A binder for this site on A-type ATP synthase subunit F, from unclassified Candidatus Bathyarchaeota, faced a mixed surface: hydrophobic side chains on helices and strands, bordered by charged residues and loops with exposed backbone. All structures and binding effects described here were predicted by a model, and none was measured at the bench.

Target sequence: MEIALVAEKDTVTCFKLAGLKRVYSVKNAGEAEKLVNELLKESNLGVILIAERFIDQIHGMMDKIAERKYPLIIPIPGMLAPAAVKTDFIVELIRRKTGVEVKL

Starting 94-residue minibinder: SDEEDEFEIELEEQLKIIEKYIDEIIEEFAKESKELSEEEKKESKTDAAAILILIGSYVAKKFAKKYKSKKLYIKIMAFLFPYIQKIFKFFDKN

In silico complex, binder last:
Amino acid sequence: MEIALVAEKDTVTCFKLAGLKRVYSVKNAGEAEKLVNELLKESNLGVILIAERFIDQIHGMMDKIAERKYPLIIPIPGMLAPAAVKTDFIVELIRRKTGVEVKL
Amino acid sequence: SDEEDEFEIELEEQLKIIEKYIDEIIEEFAKESKELSEEEKKESKTDAAAILILIGSYVAKKFAKKYKSKKLYIKIMAFLFPYIQKIFKFFDKN
């Protein structure tokens, strides 16, 4: 299973330097939506990381995502946008999936 | 200079916290690995990677916001990703 990133250029550069092979730089939510639609056609993706600022605008993909166990669509926080995902949700997800208690 | 020293101390603390969570998550999945099917092993690796990236990104955002530095956000995320690759390598061997 592979991890893909769809984000703005600066975030893409960061993950590319960290060794992520599948990175996609997009300029706006429309480009992000088109690209995620193409990525969902692949059968070997486990995770799509998406810049948080784009997640609310990818509403047309909710049905496709809900039908599938994978890939997981994970919003990553940006500096300039409000957090779309609450810290409590993150802690609960981690506890449920791993049994590990984290403090954020 | 005092602010610079405080920043480095707090950053090192957060990176150690991230490393500790990585170790705990790997240990929990290793306890379960004997009974997992190949499909369940793939799911466990995927869940672990997603969770570590999520933890790392929120820690990075917290630091970047506190110290008002976008470059720090990028540095923390770049630090985290090799640990995610270690998780994939660990599960590929098992």
């Amino acid at each position: 299973m592979e991890i893909a990133l769809v984000a703005e250029k600066d975030t893409v550069t960061c993950f590319k330097l960290a060794g992520l092979k599948r990175v996609y730089s997009v300029k706006n939510a429309g480009e992000a939506e088109k690209l995620v639609n193409e990525l969902l056609k692949e059968s070997n993706l486990g995770v799509i990381l998406i810049a948080e600022r784009f997640i609310d605008q990818i509403h047309g993909m909710m049905d496709k995502i809900a039908e599938r166990k994978y890939p997981l669509i994970i919003p990553i926080p940006g500096m300039l946008a409000p957090a779309a995902v609450k810290t409590d949700f993150i802690v609960e997800l981690i506890r449920r999936k791993t049994g590990v208690e984290v403090k954020l | 200079s005092d602010e610079e020293d405080e920043f480095e101390i707090e950053l090192e603390e957060q990176l150690k916290i991230i490393e500790k969570y990585i170790d705990e998550i790997i240990e929990e999945f290793a306890k379960e690995s004997k009974e997992l099917s190949e499909e369940e092993k793939k799911e466990s690796k995927t869940d672990a990677a997603a969770i570590l990236i999520l933890i790392g990104s929120y820690v990075a955002k917290k630091f970047a916001k506190k110290y008002k530095s976008k470059k720090l956000y990028i540095k923390i995320m770049a630090f985290l990703f090799p640990y995610i690759q270690k998780i994939f390598k660990f599960f590929d061997k098992n």

The first mutant combined Y21R, E24Q, I51V and Y58I. In binder helix 1, Y21 had touched target V102 and hydrogen-bonded to the K103 backbone, while E24 met target V100. In helix 2, I51 had rested on target I94 and K97, and Y58 on P77 and I90. Predicted affinity fell, and no reliable complex emerged. Losing aromatic surface may have hurt, but no single change could be blamed.

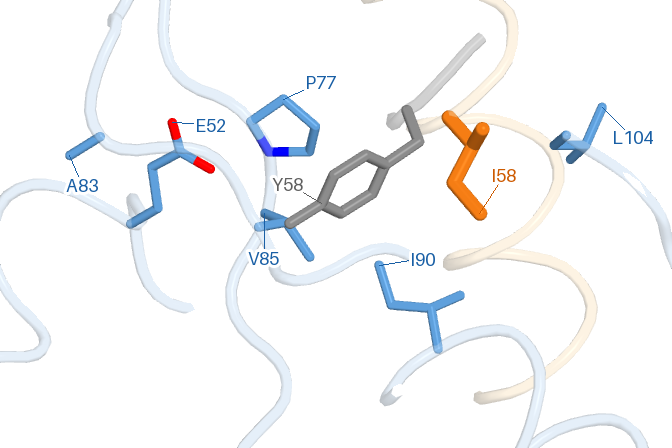
Y58I near target P77, I90 and L104, with the old side chain gray, the new one orange and target residues blue. These views use one predicted model apiece and draw its polar contacts as dashes; only those that persist from model to model count as bonds in the text.

The next mutant carried F29H, T46I, A64L and Y73L. F29 had contacted target T98, T46 had met M1, G46 and Y70, and A64 had no stable partner. Y73, in helix 3, had touched target M79 and hydrogen-bonded to the P77 backbone. The calculation disfavored this set. The binder could not be placed with confidence, leaving the cause unresolved.

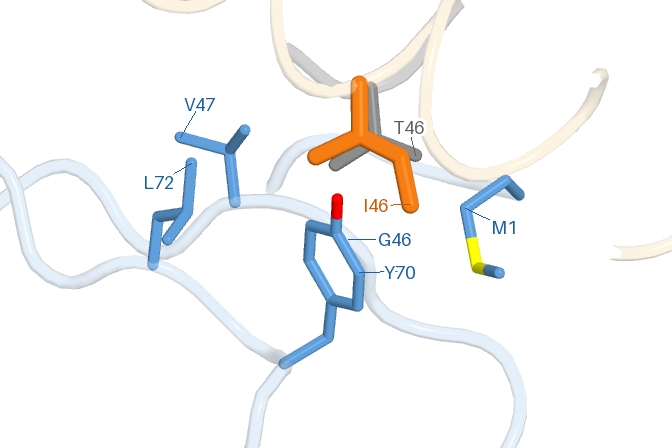
T46I near target M1, G46 and Y70.

L54Q put an amide in helix 2 where leucine had lain against target I74 and I90. It scored below the parent sequence. No dependable binding mode was found, plausibly because burying an amide among hydrocarbons leaves its hydrogen bonds unsatisfied.

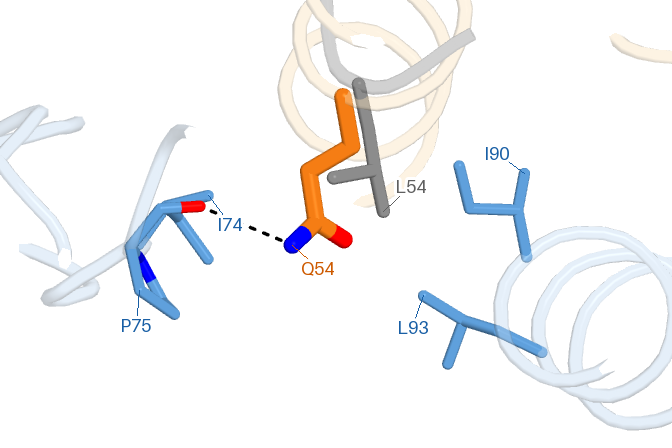
L54Q beside target I74 and I90.

I74V shortened a binder side chain in helix 3 that had touched target C14. Predicted affinity rose, and the change was kept. Valine retained C14 and also reached target L17, perhaps because the smaller group let the helix settle closer.

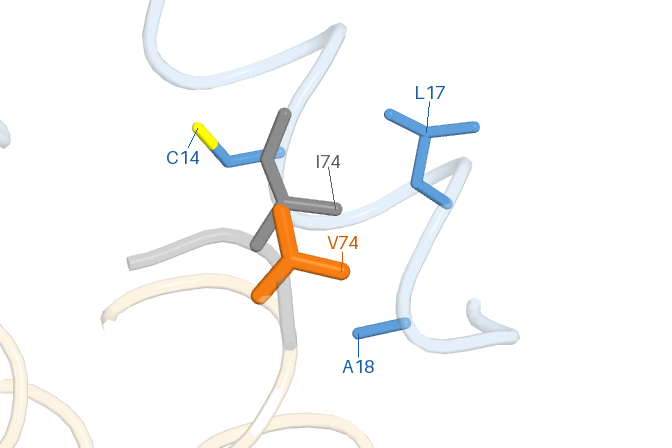
I74V near target C14, L17 and A18, with the old binder overlaid on the new pose.

T46I was then tried alone, replacing the helix 2 threonine that adjoined target M1, G46 and Y70. This mutant was expected to be a much weaker binder. Its placement was uncertain, but the result suggested a need for threonine's small size or its hydroxyl.

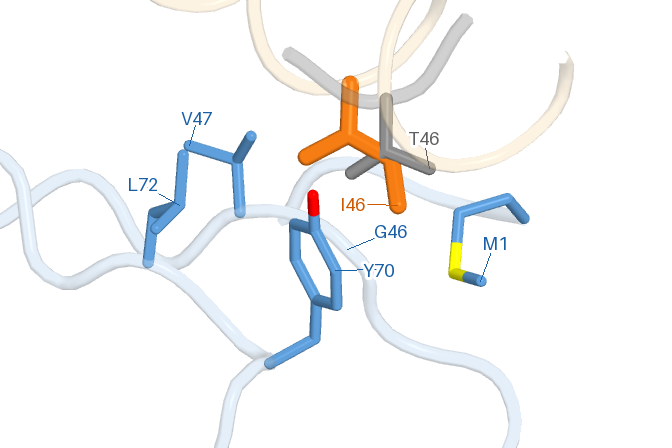
T46I among target M1, G46, V47 and Y70.

E28K, D47E, V59Y and K61R came together. E28 had grazed target T98 and V100, D47 had hydrogen-bonded to target Y70, and V59 had lacked a consistent contact. K61 had touched target P77 and bonded to the A81 backbone. The calculation favored the combination, which became the parent sequence. K28 remained marginal, while E47 met target L72 and formed a salt bridge with K97. Y59 bonded to the target K103 backbone and lay against L104. R61 added a salt bridge to target E52, contact with A83 and a bond to the P82 backbone. Longer reach toward polar partners probably helped, although no change was isolated.

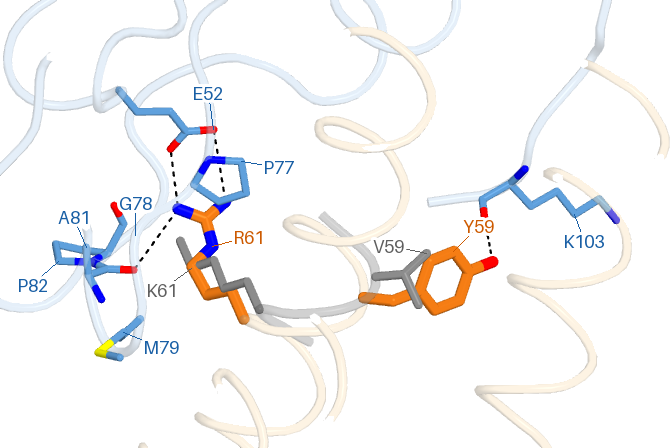
K61R and V59Y with target E52, P77, A81, P82 and K103.

F81L removed a helix 3 ring that had spanned target F15, A18, G19 and L20. The change was predicted to be damaging. Leucine kept only A18, suggesting that this patch needed the ring's breadth.

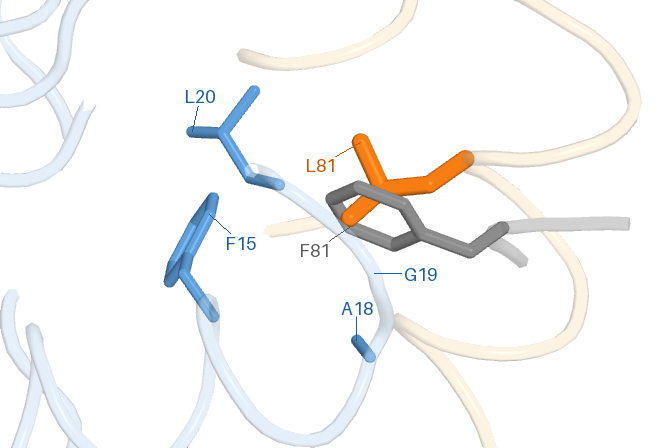
F81L facing target F15, A18, G19 and L20.

T46K and E47M altered neighbors in helix 2. T46 had fitted against target M1, I3, G46 and V47, and E47 had engaged L72 and K97. Predicted affinity dropped. Lysine retained only M1 and G46, while methionine touched both old partners without the salt bridge. Binder E43 also lost its bridge to target K69. Poorer fit or lost charge pairing could have been responsible.

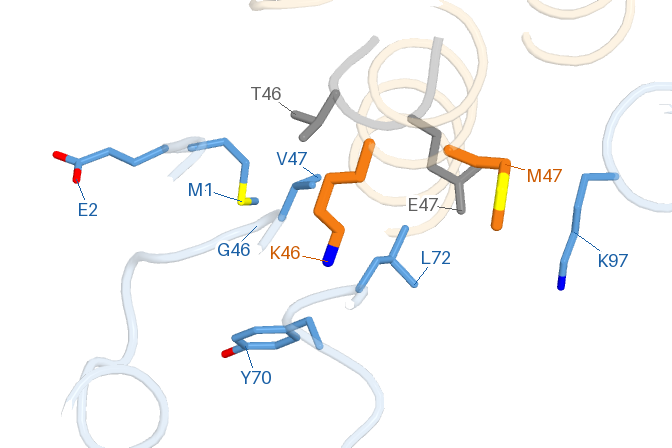
T46K and E47M near target M1, G46, L72 and K97.

Another mutant paired I51V with Y58K. I51 had contacted target I94, K97 and T98, while Y58 had covered target P77, I90 and L104 and hydrogen-bonded to E52. The pair scored far below the parent sequence. Valine lost K97, lysine kept only L104, and binder R61 lost its salt bridge. Replacing a ring with a charge in hydrophobic surroundings seemed the likelier cause, though I51V may have contributed.

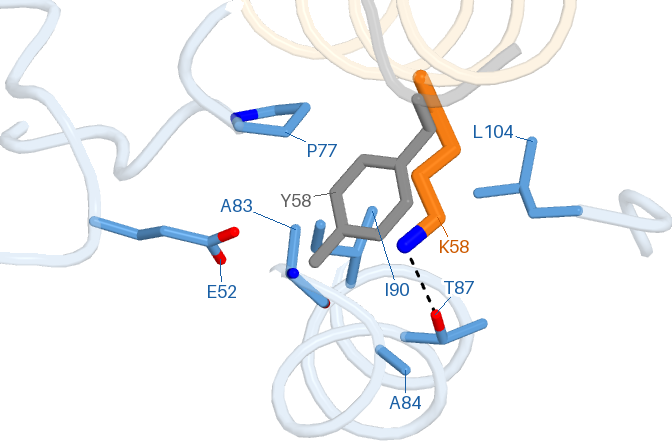
Y58K among target E52, P77, I90 and L104.

I53L and L54I exchanged isomers in the middle of helix 2. I53 had touched target F15 and L49, and L54 had touched target I74, I76, I90 and I94. The swap was predicted to be advantageous and was carried forward. L53 added target L20, while I54 sat on L49 and I74. Binder T46 gained a hydrogen bond to the target M1 backbone, and E47 gained one to target Y70. Since position 54 now had fewer partners, the benefit may have come from better seating of the whole helix.

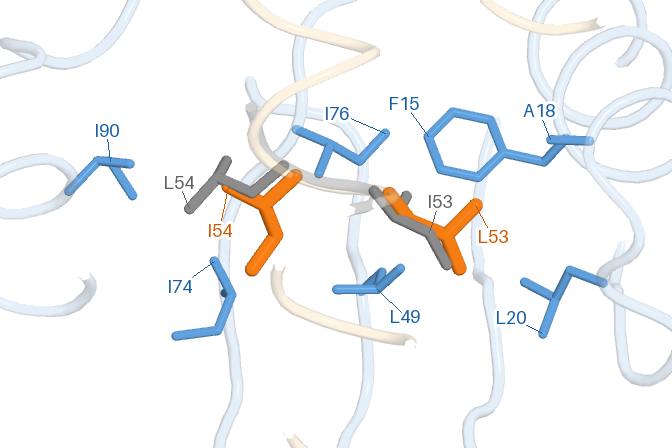
L54I and I53L with target F15, L20, L49 and I74.

K70M removed the charge from a helix 3 residue lying along target M79 and L80. Predicted affinity fell sharply. Methionine contacted target C14 and M79, and the distant binder residues K28 and T46 lost hydrogen bonds to the target backbone. The local contacts did not explain so large a penalty.

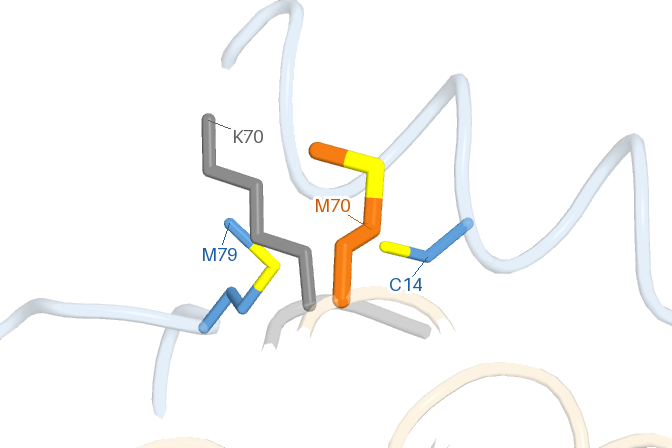
K70M near target C14 and M79, with the old binder overlaid on the new pose.

I54L and A60L restored leucine at the position facing target L49 and I74 and enlarged an alanine that had no regular partner. The calculation strongly disfavored this mutant. The binder shifted, with L54 on target I74, L93 and I94 and L60 on P77, and the salt bridge to target K97 disappeared. Because earlier parent sequences had accommodated L54, crowding by L60 was a plausible but untested explanation.

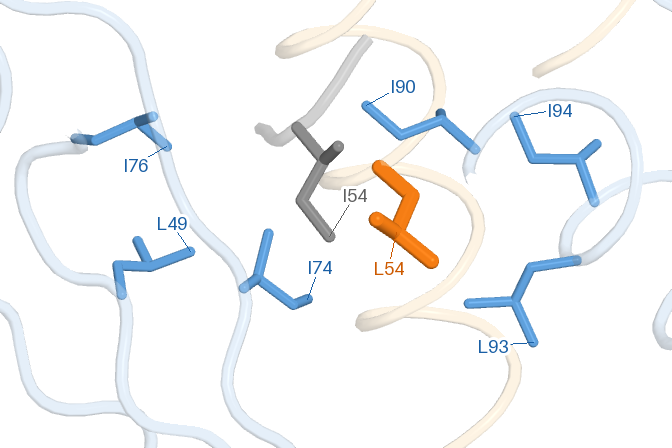
I54L among target L49, I74, L93 and I94.

E24T, I25N, I54F and L80F spanned three binder helices. E24 had brushed target V100, I25 had covered T98 and V100, I54 had met L49 and I74, and L80 had touched target A18. The result was expected to be a far weaker binder. In a displaced complex, T24, N25 and F80 had no lasting contacts, and binder Y21 lost its own. F54 met target I74, P75, I76, T87, F89 and I90. Its bulk may have pushed the binder aside, while N25 offered less hydrophobic surface.

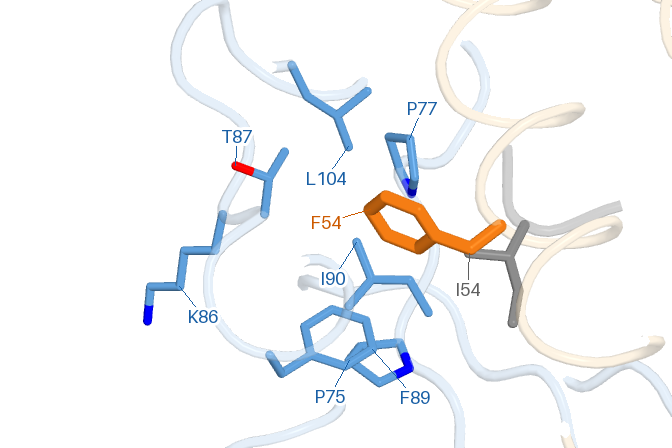
I54F near target P75, T87, F89 and I90.

I25Q and R61K changed the isoleucine over target T98 and V100 and the arginine that engaged target E52, P77, A81 and A83. They were predicted to be severely damaging, and no trustworthy arrangement was obtained. Glutamine's polarity or lysine's more limited hydrogen bonding could each have mattered.

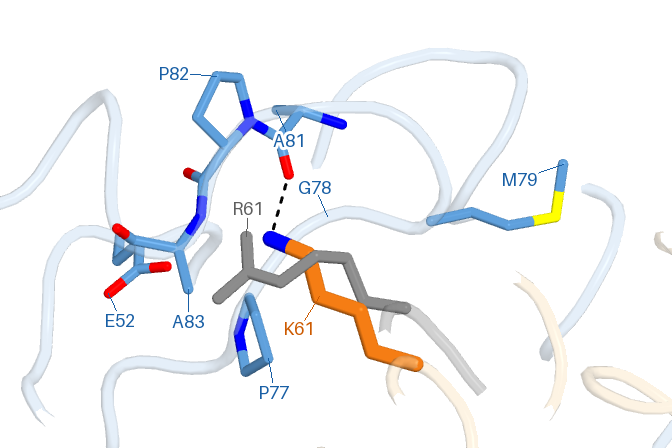
R61K beside target E52, P77, A81 and A83.

Y58L was combined with Q85N. Y58 had bonded to the target P75 backbone and nestled among I76, P77, T87, I90 and L104, whereas Q85, in helix 3, had no persistent contact. Predicted affinity fell steeply. Leucine kept P77, I90 and L104 but lacked the hydrogen bond, and N85 remained unengaged. This suggested, without isolating it, that hydrophobicity alone could not replace the tyrosine.

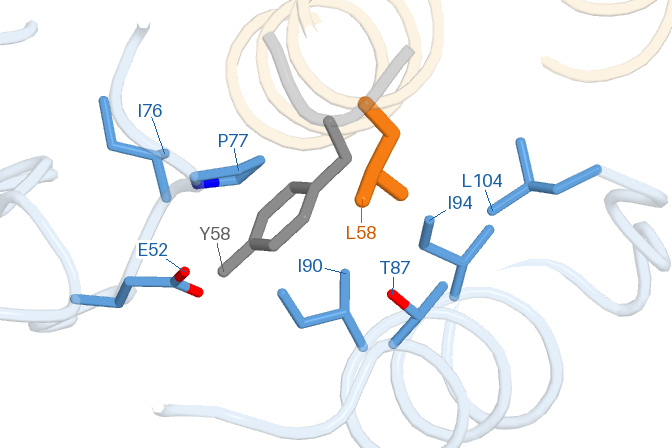
Y58L among target I76, P77, T87, I90 and L104.

K65S shortened a helix 2 lysine that had leaned on target L80. It was predicted to be tolerated, scoring about level with the parent sequence, and was not adopted. Serine only skimmed target L80 and A81, and binder E47 lost its bond to target Y70, so neither original contact appeared decisive.

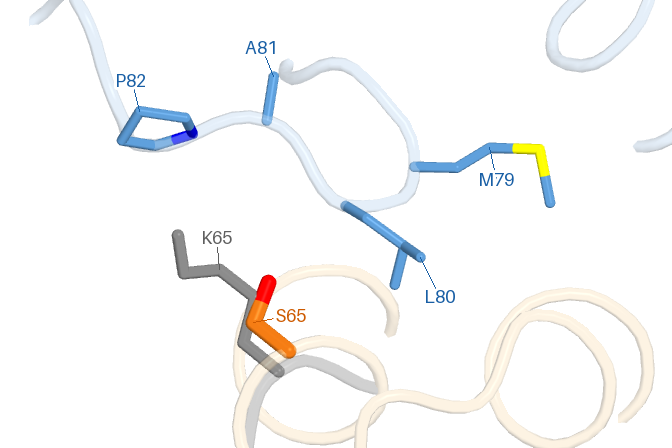
K65S near target L80 and A81.

The best design carried E28K, D47E, I53L, L54I, V59Y, K61R and I74V. It scored far above the start and had a confidently predicted interface.

Final sequence: SDEEDEFEIELEEQLKIIEKYIDEIIEKFAKESKELSEEEKKESKTEAAAILLIIGSYYARKFAKKYKSKKLYVKIMAFLFPYIQKIFKFFDKN

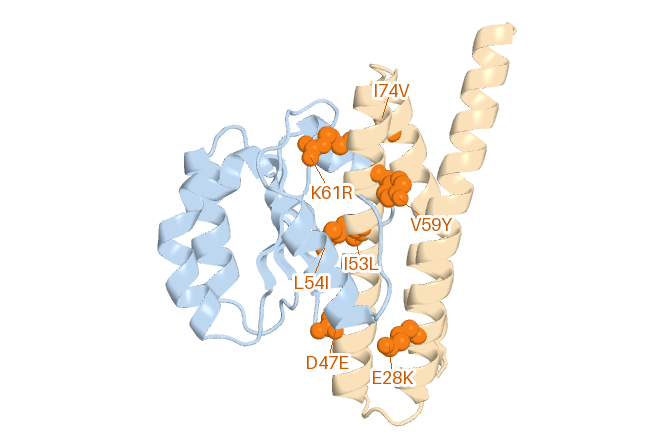
The final complex, with the target pale blue, the binder pale orange and side chains that differ from the start as orange spheres.

The predictions favored an interface built around binder helix 2, with aliphatic L53 and I54 over target F15, L20, L49 and I74, a small threonine at 46 beside target M1, and a tyrosine at 58 supplying both ring and hydroxyl. Around this core they favored, as a group, E47 and R61 paired with target K97 and E52, and Y59 reaching the target K103 backbone. On the flanks they preferred phenylalanine at binder position 81 and lysine at 70, and probably a hydrophobic residue at 25, while position 65 accepted serine. They argued against isoleucine at 46, glutamine at 54, methionine at 70 and leucine at 81. With less certainty, because other changes came along, they also argued against replacing Y58 or R61 and against added bulk at 54 or 60.